# Mutating a helical minibinder against a STAS domain

A glycine, the one residue with no side chain, sits on a helix in the middle of the binding site, with hydrophobic residues and arginines around it. The target is a STAS domain-containing protein from a Planctomycetaceae bacterium, and the binder has 63 residues.

Target: MAGLTSFQSSFLELSEEQGVTVALLTKPQLTEDENLEKFDEDLNTLVETLQVRRLVINLERLNYFTSSALGRLIALHRRIQRAGGRLVLCSAGDDIRQIFQTARLWDYFHMANSVSEAVSMLTQPQE

Starting binder: NKKLSEEIIEILLEQFIEFLEYLDENGSEEAKERYKEYLERVAKETGDKTIAFLAKVLISALN

Co-folded model of the target and the binder:
Amino acid sequence: MAGLTSFQSSFLELSEEQGVTVALLTKPQLTEDENLEKFDEDLNTLVETLQVRRLVINLERLNYFTSSALGRLIALHRRIQRAGGRLVLCSAGDDIRQIFQTARLWDYFHMANSVSEAVSMLTQPQE
Amino acid sequence: NKKLSEEIIEILLEQFIEFLEYLDENGSEEAKERYKEYLERVAKETGDKTIAFLAKVLISALN
Repeated sequence: MAGLTSFQSSFLELSEEQGVTVALLTKPQLTEDENLEKFDEDLNTLVETLQVRRLVINLERLNYFTSSALGRLIALHRRIQRAGGRLVLCSAGDDIRQIFQTARLWDYFHMANSVSEAVSMLTQPQE
Repeated sequence: NKKLSEEIIEILLEQFIEFLEYLDENGSEEAKERYKEYLERVAKETGDKTIAFLAKVLISALN
């Protein structure tokens, strides 16, 4: 908890809603021209160092990403799930949705239409 | 044939993802590395853009 306020990322702006960490993805594109190694490190910091277990990534600003970036999201999903947590992606625009659907990965992830829906999915009882 | 080709591609894509999940639960690091090498060949050799894209996604997910 204390480390969340000191988290610094050019890719992610964090907030908290009802005990859920909400990460706004700030870049309009995640391509080979971006520092995807640093993006991956920031995601790993959330799960490994800051021990975030209920995570929303808000995709509302994202217009395009490459296979490399999508692979980092899969790695995040696997890592948080192994740690006993859950990732929800939300607010994907039409172009982003099409990329997920073309690769047959839309249903692999937990998807929501909004931050509030995503937070609700993570705050409902799951015994 | 176009519909049949799409169905075959969908099955292959599902299998790639299912095997990744299987390796996550049951696989050694060596098995994951071998799968990554296989996916690299798939990405290089396939003529289908969707299969190539998913293979590259899964290569990245295994790094």

All structures and binding effects here are computed estimates, and none has been tested by experiment.

The binder's third helix lies across that glycine, target Gly71, and reaches target Leu70, Ile74, Ile99 and Leu105. Its first helix runs past target Arg104, Tyr108 and Arg78. Each step makes one mutation in the baseline, the best design up to that point.

## Step 1: A61E

A61E is predicted to impair binding severely. Binder Ala61, on the third helix, rests against target Gly71 and Ile74, and its backbone hydrogen-bonds to target Arg78. With glutamate here, the binder cannot be placed reliably. A long, charged side chain probably finds too little room where the helices come so close.

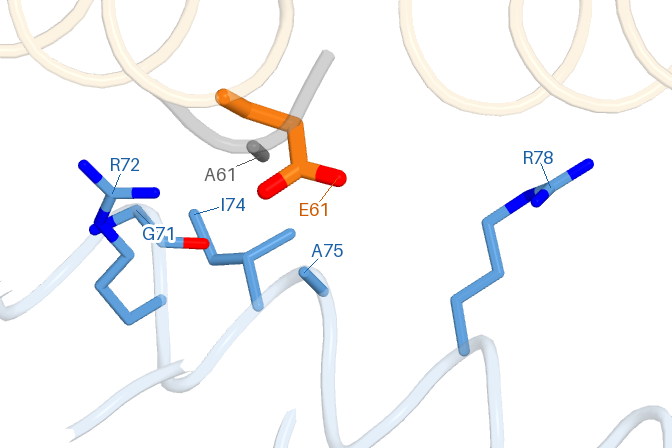
A61E near target Gly71, Ile74 and Arg78, with the old side chain gray, the new one orange and target residues blue. Only one of the repeated predictions is pictured each time, with dashes for its possible hydrogen bonds; a bond that most other predictions lack is treated as absent in the text.

## Step 2: T50L

With T50L, the modelled interface deteriorates. Binder Thr50, on the third helix, leans on target Thr102, and leucine keeps that contact. Elsewhere, binder Leu13 and Leu54 gain hydrophobic contacts, but Ile17 loses target Leu105 and Glu21 loses target Tyr108. The larger side chain may unsettle the first helix indirectly.

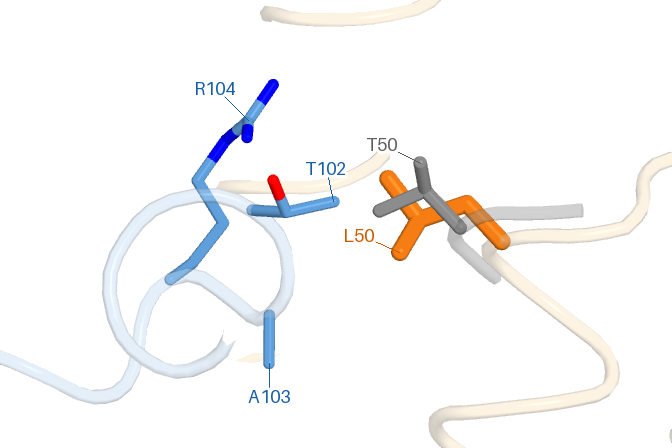
T50L beside target Thr102, Ala103 and Arg104.

## Step 3: F53L

F53L is predicted to be very harmful. From the third helix, binder Phe53 spreads its ring across target Thr66, Ser67, Leu70, Ile99 and Ala103. Leucine reaches only Thr102 and Ala103, and the backbone hydrogen bond from binder Ser60 to target Arg72 disappears. Though still hydrophobic, leucine seems too small to span this patch.

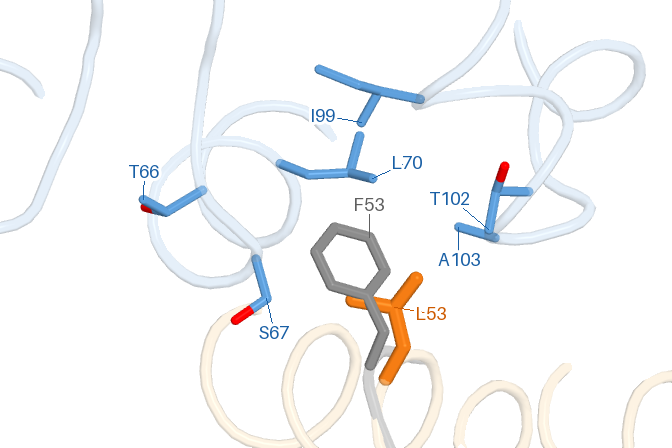
F53L among target Thr66, Ser67, Leu70, Ile99, Thr102 and Ala103.

## Step 4: E10Y

The modelled interface deteriorates sharply with E10Y. Binder Glu10, on the first helix, lies against target Arg104, an electrostatically suitable partner. Tyrosine removes the charge and adds a bulky ring, and no dependable binding arrangement emerges. The contacts cannot tell us which change matters.

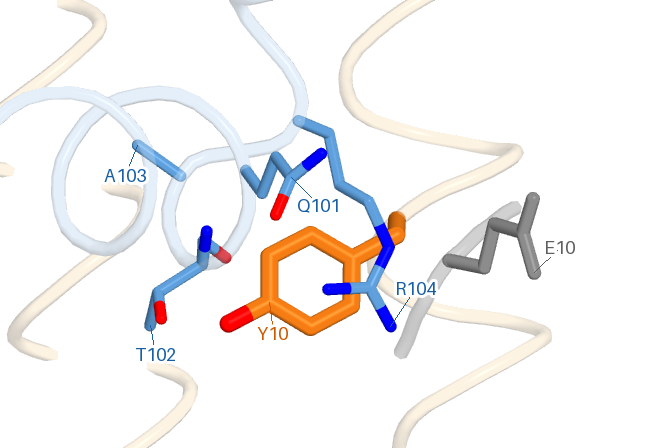
E10Y near target Ala103 and Arg104, with the variant laid onto the earlier design's pose.

## Step 5: V57L

V57L is predicted to impair binding greatly. Binder Val57, a helical turn beyond Phe53, sits against target Ser67 and Leu70. Leucine is only one carbon larger, yet the binder's position becomes uncertain. I suspect the extra reach holds the third helix off the target.

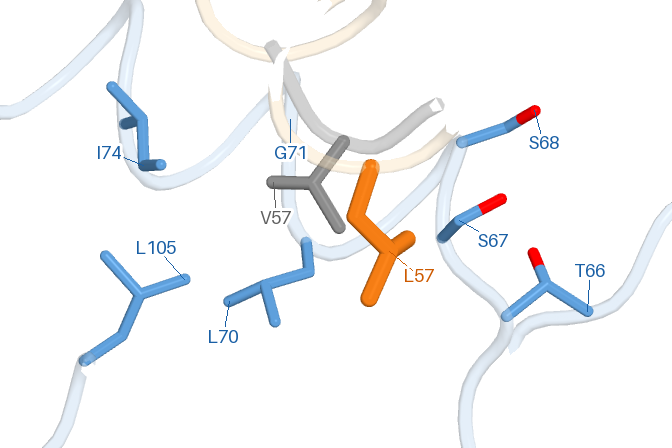
V57L near target Ser67, Leu70 and Gly71, with the variant laid onto the earlier design's pose.

## Step 6: F53H

F53H is predicted to do serious harm. Histidine keeps a flat ring where binder Phe53 covers target Leu70 and Ile99, but it gives no trustworthy complex. Its ring is smaller and more polar. Taken with the leucine result, this suggests that the patch needs both breadth and hydrophobicity.

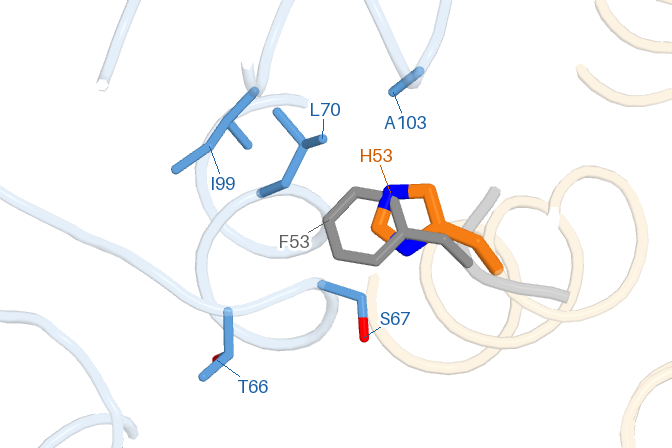
F53H facing target Ser67, Leu70, Ile99 and Ala103.

## Step 7: N63D

With N63D, the modelled interface improves. Binder Asn63, the last residue of the chain, only grazes target Arg72, and aspartate does the same. A negative charge is plausible near an arginine, but no new salt bridge appears here, so the contacts leave the gain unexplained. N63D joins the baseline.

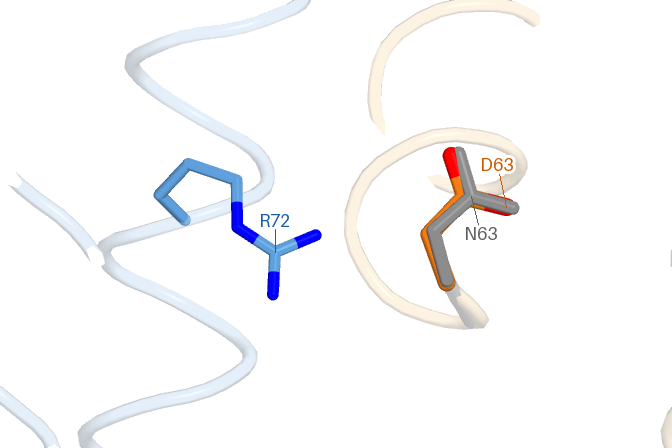
N63D next to target Arg72.

## Step 8: L62E

L62E is predicted to be highly harmful. Binder Leu62, at the end of the third helix, just brushes target Arg78. The glutamate's backbone hydrogen-bonds to target Arg72, and binder Asp63 gains salt bridges to target Arg79 and Arg82. Meanwhile, binder Ile17, Glu21 and Asp24 lose their packing against target Arg104, Tyr108 and Arg78, respectively. The new polar contacts apparently cannot make up for a loosened first helix.

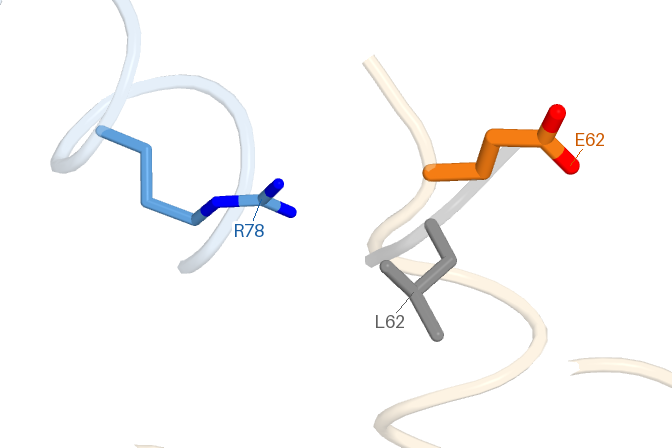
L62E beside target Arg78.

## Step 9: F53L

On the baseline carrying Asp63, F53L is again predicted to impair binding severely. As before, leucine gives up target Ser67, Leu70 and Ile99 and is left with Thr102 and Ala103. Binder Ser60 also loses its contact with target Gly71 and its backbone hydrogen bond to target Arg72. Binder Asp24 gains a salt bridge to target Arg82, which does not compensate.

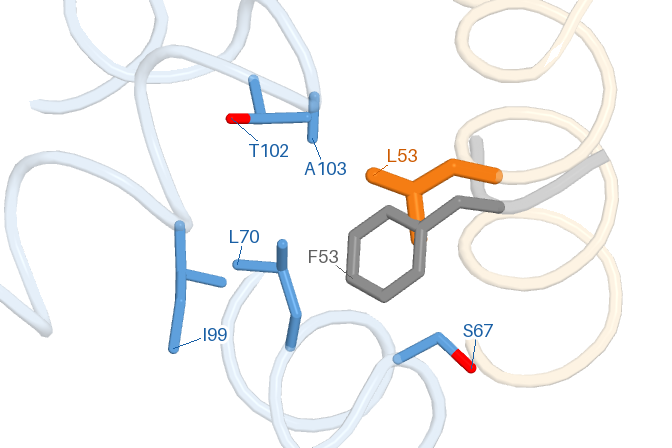
F53L among target Ser67, Leu70, Ile99, Thr102 and Ala103.

## Step 10: A61L

The modelled interface deteriorates with A61L. Leucine keeps alanine's contacts with target Gly71 and Ile74, but the backbone hydrogen bond to target Arg78 goes and the binder shifts. Binder Glu10 loses its salt bridge to target Arg104 and ends up near the like-charged target Asp107. Since both leucine and glutamate fare worse than alanine, size is the likely shared problem.

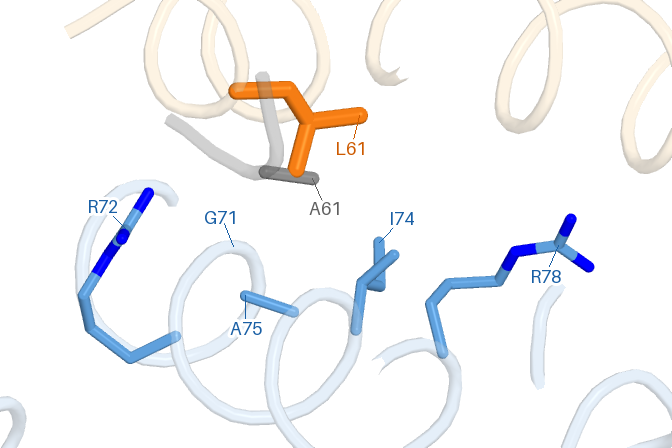
A61L facing target Gly71, Ile74 and Arg78.

## Step 11: K56M

K56M is predicted to be harmful. Binder Lys56, on the third helix, makes only glancing contact with target Ser67, as does the uncharged methionine. A turn away, binder Ser60 loses its contact with target Gly71 and its backbone hydrogen bond to target Arg72. Those losses may account for the result, though why methionine causes them is unclear.

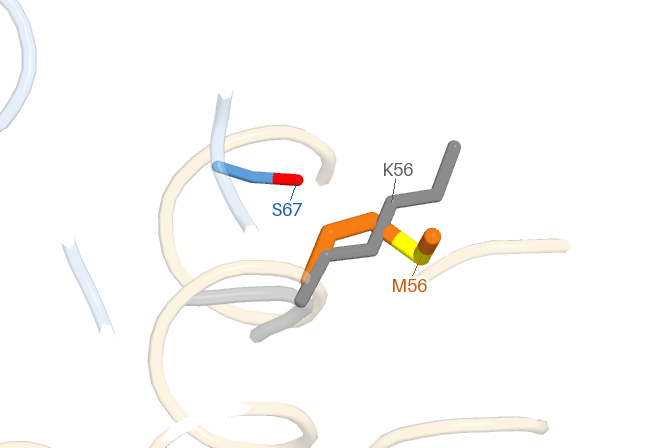
K56M beside target Ser67.

## Step 12: E14R

E14R brings a large deterioration in the modelled interface. Neither glutamate nor arginine at this first-helix position holds a lasting contact with the target in this comparison. Even so, binder Ile17 loses target Arg104, Glu21 loses target Tyr108, and Thr50 loses target Thr102. Reversing the charge near Arg104 may repel that side of the binder.

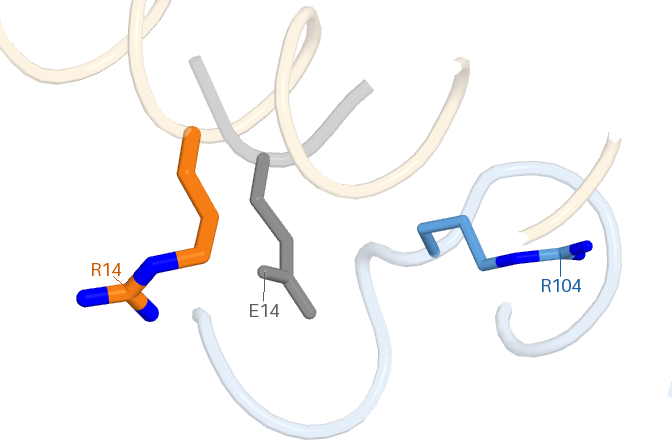
E14R near target Arg104.

## Step 13: D24R

D24R is predicted to weaken binding drastically. Binder Asp24, further along the first helix, lies against target Arg78 and forms a salt bridge with it. With arginine, the binder finds no well-defined position. The mutation removes a charge pair and puts a positive side chain near target Arg78, Arg79 and Arg82, so repulsion is the natural reading.

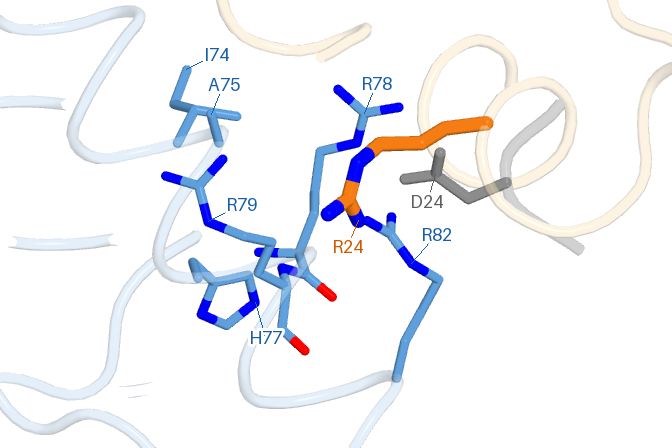
D24R near target Arg78, Arg79 and Arg82, with the variant laid onto the earlier design's pose.

## Step 14: L54W

L54W is predicted to be very harmful. Binder Leu54, on the third helix, makes a hydrophobic contact with target Leu105. Tryptophan instead lies against target Ala103 and Arg104 and hydrogen-bonds to the Ala103 backbone. Binder Ile17 loses target Arg104 and Leu105, and the salt bridge from binder Glu10 to Arg104 breaks. The large ring seems to disrupt more packing than it supplies.

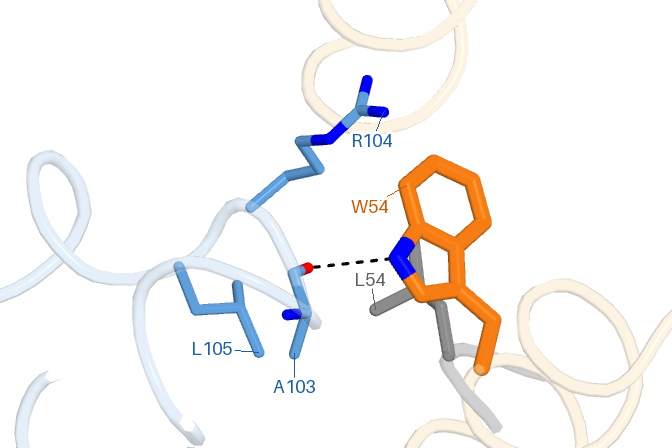
L54W beside target Ala103, Arg104 and Leu105.

## Step 15: V57A

With V57A, the modelled interface improves greatly. Alanine keeps valine's contacts with target Ser67 and Leu70 using just a methyl group. Binder Glu10 lets go of target Arg104, so that pairing looks dispensable.

No new contact explains the gain, but the trend at this position is consistent: leucine fares much worse than valine, and alanine much better. A smaller side chain probably lets the helices sit more comfortably together, and alanine also favors a helix more than the β-branched valine does. V57A is carried forward alongside N63D.

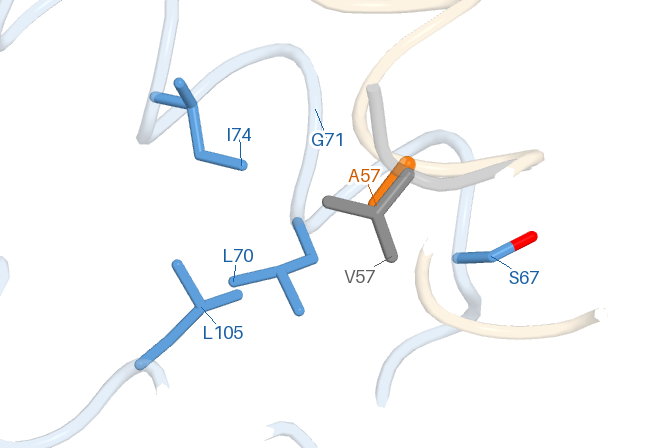
V57A facing target Ser67, Leu70 and Gly71.

## Step 16: K56N

K56N is predicted to be harmless, with no clear benefit. Asparagine skims target Ser67 just as lysine does. The positive charge therefore seems unnecessary, and methionine's cost may have come from its hydrophobicity, although it was tried on an earlier baseline. The binder keeps Lys56.

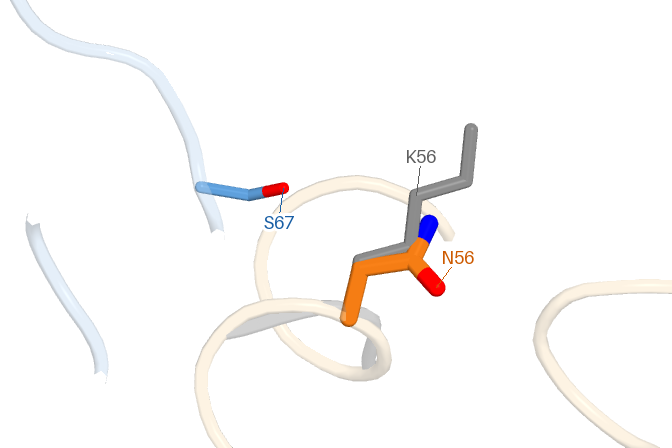
K56N beside target Ser67.

## Step 17: I9L

The modelled interface is essentially unchanged by I9L. On the binder's first helix, neither isoleucine nor leucine at this position engages the target consistently. Neighboring Glu10 regains contact with target Arg104 to no evident advantage, and Ile9 stays.

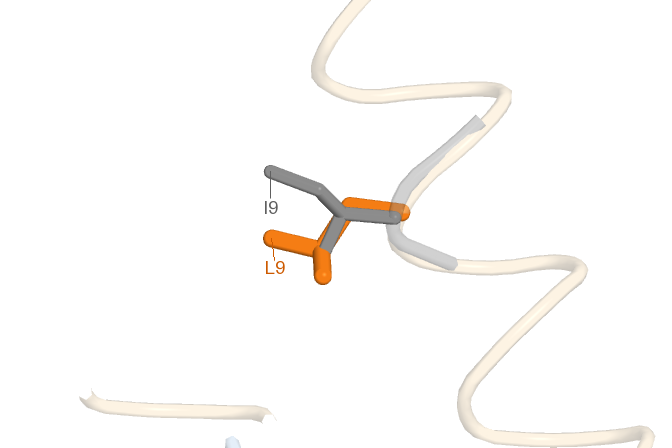
I9L, with no target residue close enough to be drawn.

## Step 18: D63Q

D63Q is predicted to leave binding about the same. Glutamine at the binder's C-terminus has the same marginal contact with target Arg72 as aspartate. Because a neutral residue serves as well on this baseline, charge alone is a doubtful explanation for the earlier gain from N63D. Asp63 is retained.

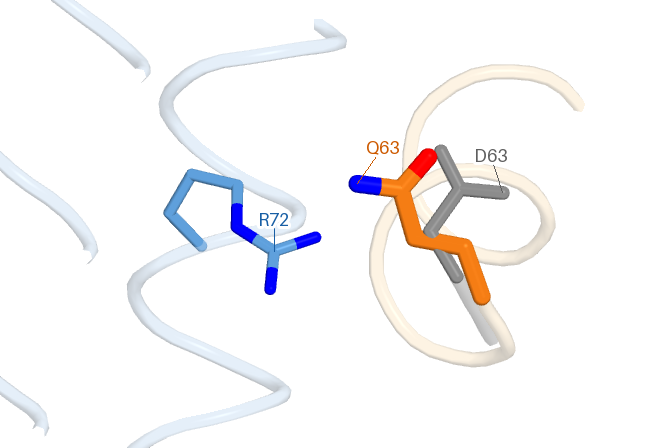
D63Q next to target Arg72.

## What this target wants from a binder

The best design carries V57A and N63D. Its modelled interface is well defined and much improved over the start.

Final binder: NKKLSEEIIEILLEQFIEFLEYLDENGSEEAKERYKEYLERVAKETGDKTIAFLAKALISALD

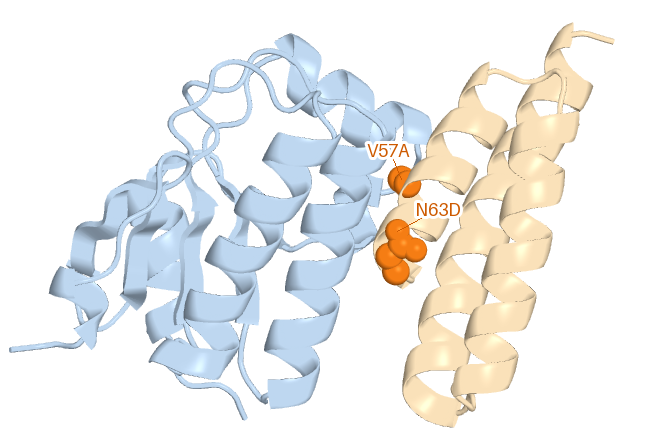
The final complex, with the target pale blue, the binder pale orange and the side chains of V57A and N63D as orange spheres.

The predictions favor a helix that lies close against target Ser67, Leu70, Gly71 and Ile74, with alanine at binder positions 57 and 61. Between them, binder Ser60 hydrogen-bonds to target Arg72 and the target Ser68 backbone, though it was never mutated. Position 53 favors the broad, hydrophobic ring of phenylalanine over target Leu70 and Ile99. Beside it, leucine suits position 54 against target Leu105, and threonine suits position 50 against target Thr102.

On the first helix, the predictions favor acidic side chains facing arginines: in the final model, binder Asp24 pairs with target Arg78 and binder Glu14 with target Arg104. Binder Ile17 supplies hydrophobic contact with target Leu105 and Tyr108, although it too was not varied. Positions 9, 56 and 63 tolerate at least some substitution.

The models argue against extra bulk at binder positions 10, 50, 54, 57 and 61, a smaller or more polar residue at 53, and positive charge at 14 or 24. They also disfavor methionine at 56 and glutamate at 62, where new salt bridges nearby come at the expense of existing packing.